# Side-chain edits in a minibinder against a Gemmatimonadota four helix bundle protein

The target was a four helix bundle protein from Gemmatimonadota.

Target sequence: MKPHERFVAWQQCHRLTLLTYQLTQAFPKSELYGITSQMRRSAYSAAANIVEGCAKRGASEFRRFLDISLGSLAELSYFALLARDLKFLSHDAWLEFERVHEVAGKTTMGLHRAMARRAARGPQTFKPPNRQTA

Starting binder sequence: MTLSEHLRKLLKESGGEEVKNMNYEELKKFLYSEHFLLVFVAYVDGMNEDYDGDDDDTAWKIILKILEEVKKQ

Modelled complex:
């Protein structure tokens, strides 16, 4: 397993990307370079920035890319709402999307907060206790 | 969901094939790795609204509980 693949944030953003491609297949062809392209780009940007941030050295660099991922997730949520209101997504499809998006957002924010703590205190806050304590 | 249930789910989804056949000492080394501890804390922080990210003692207690359960098997 590659390091980024162990993060639930990445797993959920990747799942969200696959769902985005699946749901946008039914969008009007006139939107191929419009909302379809924008939604797909926002979705894979969220996942790809976790990968890039994980490959960088240091908590501060990882946080910078996680900020980009969080921004992409916010943008994607807007496009999903727009797609629903334009009737490109059924209500049930939108509900499924929002459930996956919520978990992706929560786990990405959790990773962002964990990296903020690491940047402020360093990795020793994660050191195991002595063998006989715990 | 309890934090212990979260860790078990996380091991299944984020541990990969390598954790399936680990003995106690191998699992302890894996769970104590800096990368996996980050994975666990980040997941719990995101999914558990009551978890304060400064509660490292609770995270370690859960890891030790899981290790004790594996040791009994």
């Amino acid at each position: 397993m590659k390091p980024h693949e162990r993060f639930v944030a990445w797993q959920q953003c990747h799942r969200l990307t696959l769902l985005t491609y699946q749901l946008t297949q039914a969008f009007p062809k006139s939107e191929l370079y419009g909302i379809t392209s924008q939604m797909r780009r926002s979705a894979y940007s969220a996942a790809a920035n976790i990968v890039e941030g994980c490959a960088k050295r240091g908590a501060s660099e990882f946080r910078r890319f996680l900020d980009i991922s969080l921004g992409s997730l916010a943008e994607l949520s807007y496009f999903a709402l727009l797609a629903r209101d334009l009737k490109f997504l059924s209500h049930d499809a939108w509900l499924e999307f929002e459930r996956v998006h919520e978990v992706a957002g929560k786990t990405t924010m959790g990773l962002h907060r964990a990296m903020a703590r690491r940047a402020a205190r360093g990795p020793q806050t994660f050191k195991p206790p002595n063998r006989q304590t715990a | 969901m309890t934090l212990s249930e979260h860790l078990r789910k996380l091991l299944k989804e984020s541990g990969g094939e390598e954790v399936k056949n680990m003995n106690y000492e191998e699992l302890k080394k894996f769970l104590y790795s800096e990368h996996f501890l980050l994975v666990f804390v980040a997941y719990v922080d995101g999914m558990n609204e009551d978890y304060d990210g400064d509660d490292d003692d609770t995270a370690w207690k859960i890891i030790l509980k899981i290790l004790e359960e594996v040791k009994k098997q």

All structures and effects described here were computed from models of the binding interface, not measured.

## Binder helices 2 and 3

The K28R edit, in binder helix 2, greatly reduced predicted binding relative to the starting design. K28 had sat near the like charge of target R131, and the mutant could not be placed reliably on the target. Arginine kept that positive charge, so the contacts did not explain a loss this large.

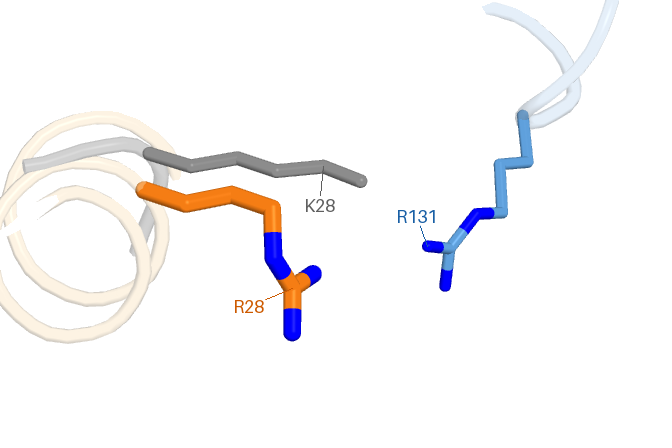
K28R near target R131, with the mutant overlaid on the earlier pose, the old side chain in gray, the new one in orange and the target in blue. Dashes in these pictures mark polar contacts in a single prediction; the description keeps to bonds found in a majority of the models.

V39Y, in helix 3, also gave far lower predicted affinity, and the starting design remained the current lead. V39 had rested against target R6 and F7, whereas the tyrosine mutant had no dependable binding pose. The ring was probably too large for a site that accommodated valine.

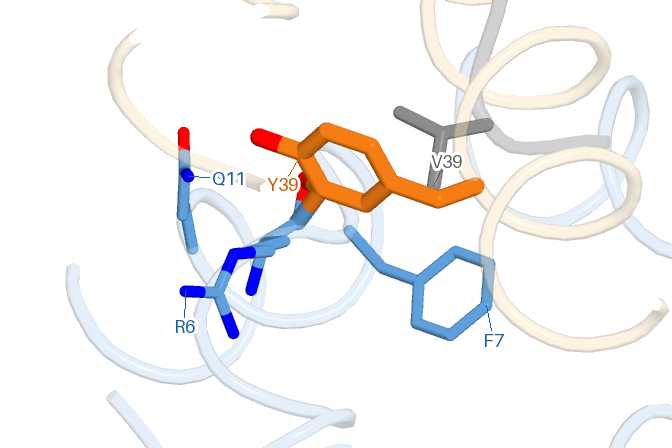
V39Y with target R6, F7 and Q11.

## The loop after helix 3 and the helix 1 edge

The loop edit D54I improved predicted binding, and this mutant became the current lead. D54 had only grazed target R117 and R121, and I54 likewise grazed R117. Elsewhere, binder D56 gained a salt bridge to target R118, and binder Y32 and H35 met target P129 and R6, respectively, while binder S14 and G15 lost their contacts with R6. The benefit may have come from this rearrangement more than from the isoleucine's own contact.

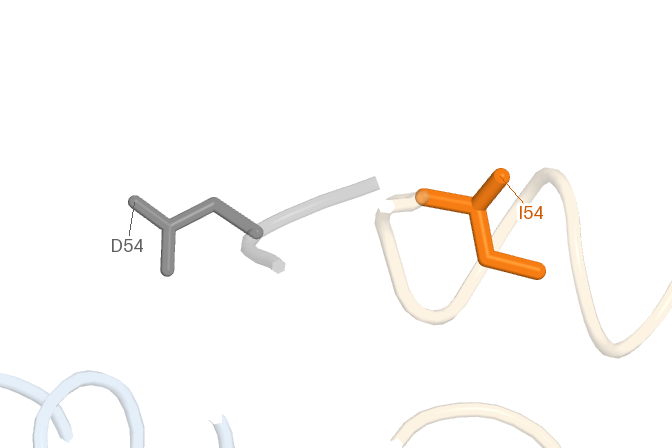
D54I, with the old binder overlaid on the new pose and no target residue near enough to draw.

Adding G15L in helix 1 raised predicted affinity, and the edit was carried forward. Glycine had made no stable contact in the current lead, but leucine lay against target R6, plausibly covering the nonpolar part of its side chain. Binder E18 also gained contact with target M1, although a few contacts were lost, including the hydrogen bond from binder S14 to target Q11.

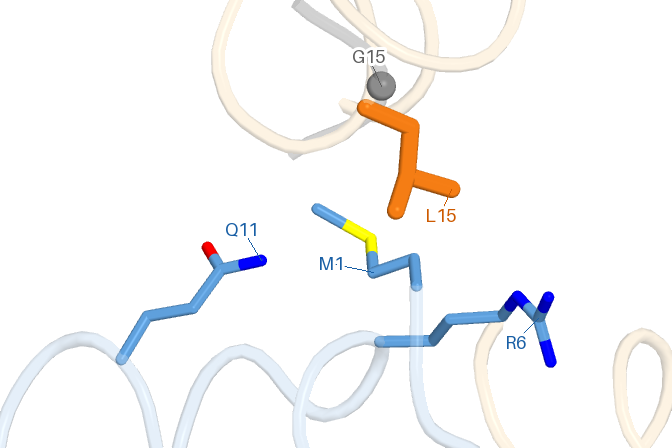
G15L with target M1, R6 and Q11.

The E18F mutant underperformed the current lead in silico by a wide margin. Binder E18 had touched target M1 and R6 and formed a salt bridge with R6. Phenylalanine kept M1 and reached target E5 but lost R6, suggesting that added nonpolar surface could not replace the charge pair.

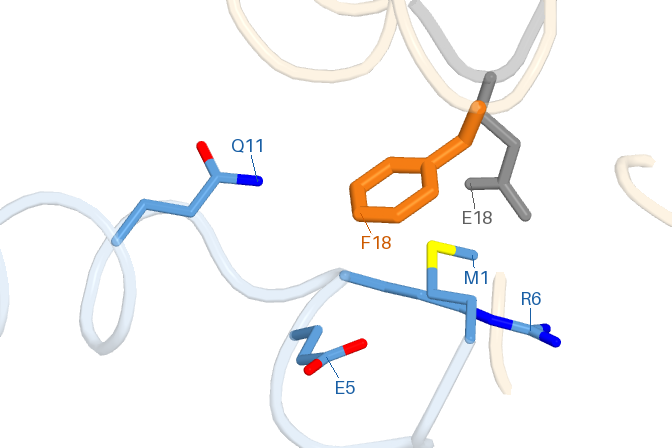
E18F with target M1, E5, R6 and Q11.

## The helix 3 face and the patch around target R6

With D45K in helix 3, predicted binding was much weaker. D45 had formed salt bridges with target R113 and R117, packed against G110 and R113, and hydrogen-bonded to R113 through its backbone. No reliable complex was obtained with lysine, which presumably turned attraction to both arginines into repulsion.

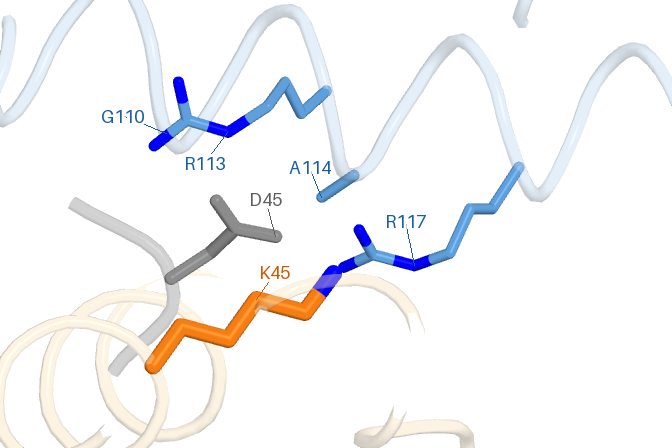
D45K overlaid on the earlier pose, with target G110, R113, A114 and R117.

H35D had a negative predicted effect. The binder histidine had hydrogen-bonded to the backbone of target P3 and lain against P3 and F7, while aspartate held no lasting contact. A short, charged side chain seemed a poor substitute for a ring on this largely nonpolar patch. The backbone hydrogen bond from binder D45 to target R113 also disappeared.

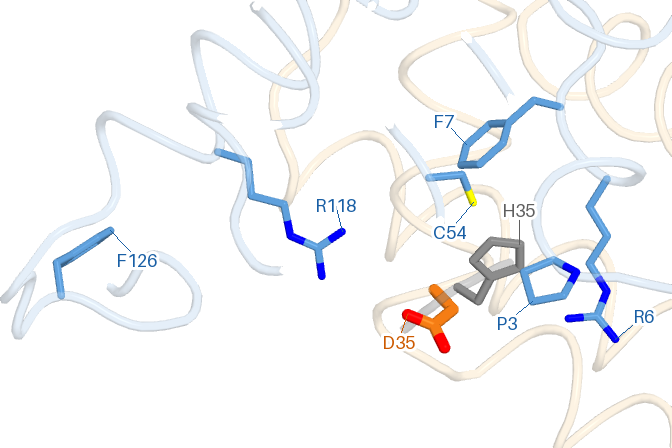
H35D with target P3, R6, F7, C54, R118 and F126.

Predicted binding was essentially unchanged by V41L, which was not retained. Valine had made only glancing contact with target A114 and R117, and leucine added an equally faint contact with R118. Neither side chain appeared to contribute much to the interface.

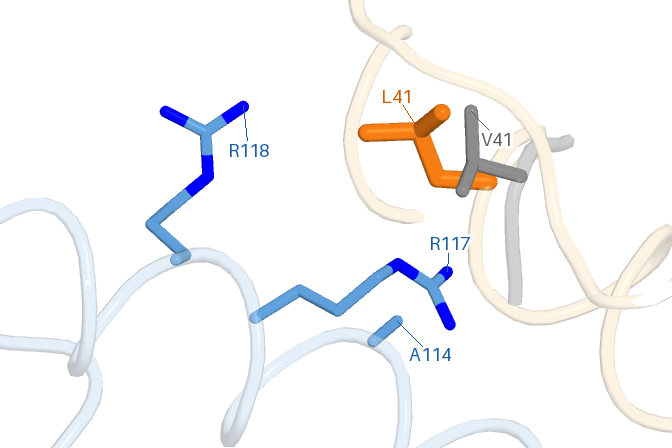
V41L with target A114, R117 and R118.

D45R sharply lowered predicted affinity. The edit removed the carboxylate that had paired with target R113 and R117, and the mutant's placement became uncertain. Together with D45K, this argued against a long, positive side chain here, although the two mutants did not separate charge from size.

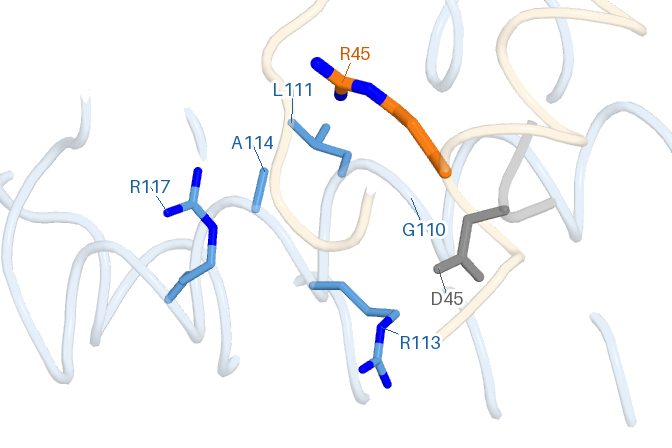
D45R with target G110, L111, R113, A114 and R117.

E18Q left predicted binding far weaker than that of the current lead. Glutamine still touched target M1 but lost both the packing and the salt bridge with target R6. Because glutamine is close to glutamate in size, this result pointed more directly than E18F to a need for negative charge.

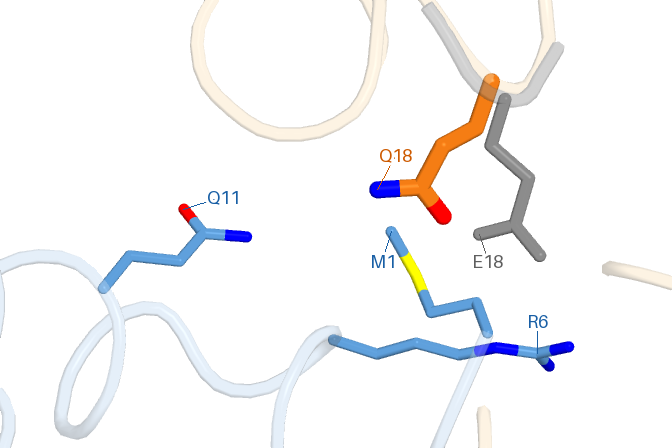
E18Q with target M1, R6 and Q11.

The predicted effect of A42F, in helix 3, was strongly negative. Alanine had fitted against target L111, and no convincing bound arrangement emerged with phenylalanine. The two helices probably approached too closely here to admit an aromatic ring, however well it matched leucine chemically.

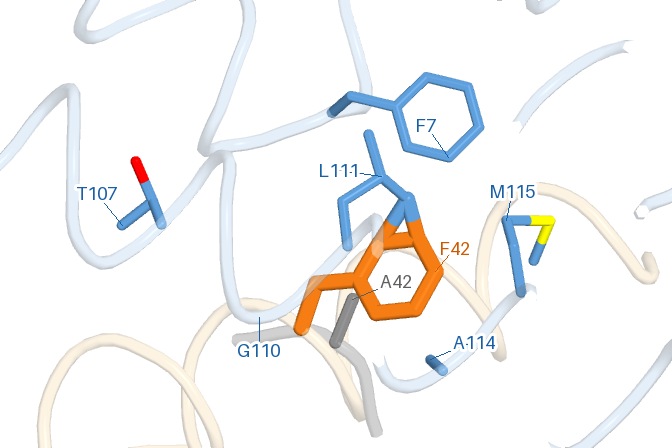
A42F with target F7, T107, G110, L111, A114 and M115.

V39Q greatly underperformed in silico. Valine had packed against target R6 and F7, but the glutamine mutant could not be positioned with confidence. Both glutamine and tyrosine are longer and more polar than valine, so the site seemed to favor a compact, nonpolar residue.

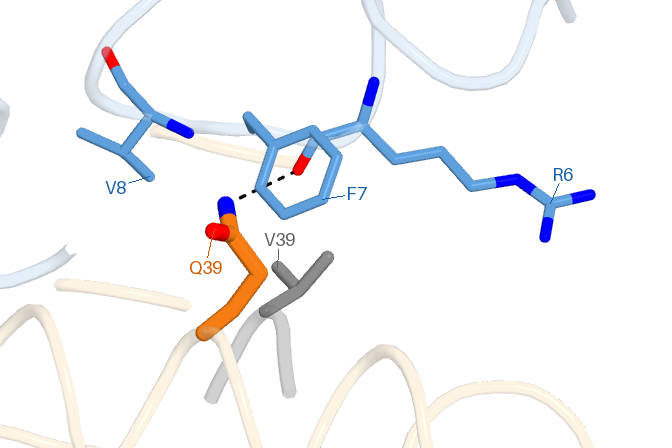
V39Q with target R6, F7 and V8.

## From the end of helix 3 to the start of helix 4

The loop edit D52R made predicted binding much stronger and joined D54I and G15L in the current lead. Aspartate had only brushed target R117, whereas arginine packed against target R113 despite their like charges. Arginines can stack through their flat guanidinium groups, which may have offset the repulsion. Binder M47 also gained contact with target V103, and binder D56 formed a salt bridge with target R121.

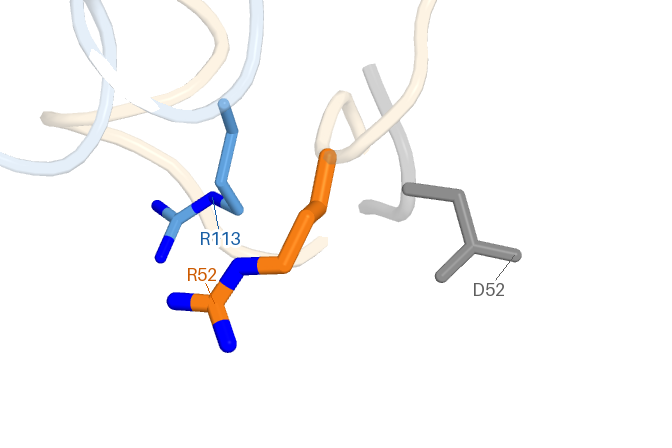
D52R with target R113.

Y43F, in helix 3, left predicted affinity about level with the current lead and was not kept. Both rings rested on target V8, which suggested that the tyrosine hydroxyl added little.

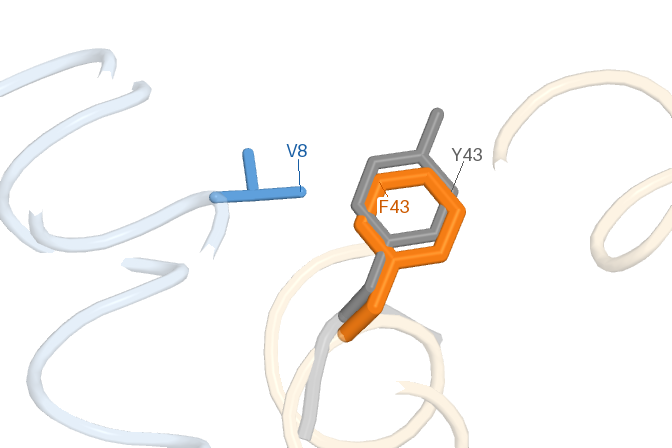
Y43F with target V8.

In helix 4, D57I had a roughly neutral predicted effect and was also set aside. Neither aspartate nor isoleucine held a consistent contact with the target, which probably explained the tolerance for such different chemistry.

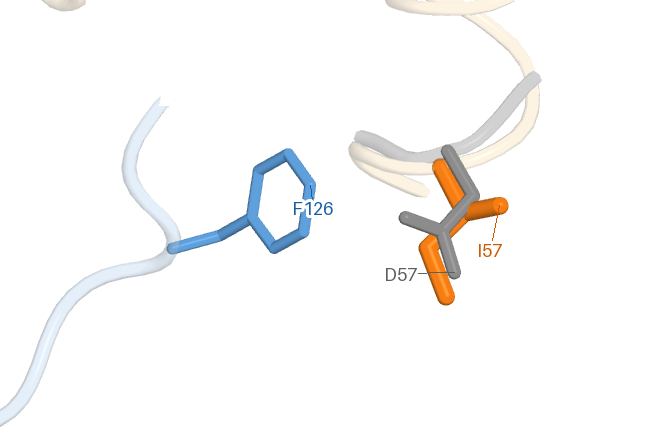
D57I with target F126.

R52E reduced predicted binding substantially, so R52 stayed. Glutamate lost the packing against target R113 and, like the original aspartate, only skimmed target R117. New contacts from binder K28 and Y32 to the target's tail did not compensate. Direct contact at position 52 appeared to matter more than a charge opposite to that of the nearby arginines.

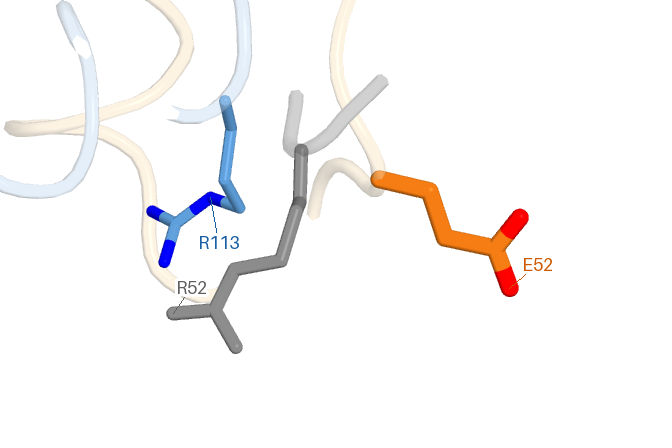
R52E with target R113.

## The interface as a whole

The best design combined G15L, D52R and D54I. It far outperformed the starting design in silico, and its interface was predicted with confidence.

Final binder sequence: MTLSEHLRKLLKESLGEEVKNMNYEELKKFLYSEHFLLVFVAYVDGMNEDYRGIDDDTAWKIILKILEEVKKQ

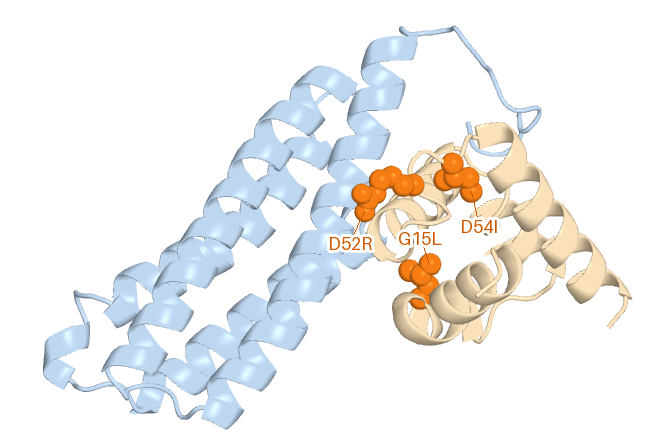
The final complex, with the target in pale blue, the binder in pale orange and the side chains changed by G15L, D52R and D54I as orange spheres.

The predictions favored a closely fitted helix 3, with compact, nonpolar V39 against target R6 and F7, small A42 against target L111, and the hydrogen-bonding ring of H35 at target P3 and F7. Either tyrosine or phenylalanine served at binder position 43. Binder L38, M47 and W60 added nonpolar contacts but were not varied.

Around this core, the predictions favored acidic residues where they formed direct salt bridges, namely binder E18 with target R6 and binder D45 with target R113 and R117. They also favored leucine at binder position 15 and arginine at 52, each packed against a target arginine, and isoleucine over aspartate at 54, for less clear reasons. The binder changes they disfavored were larger side chains at 39 and 42, loss of the acid at 18, positive charge at 45, aspartate at 35, an acid at 52 and arginine at 28.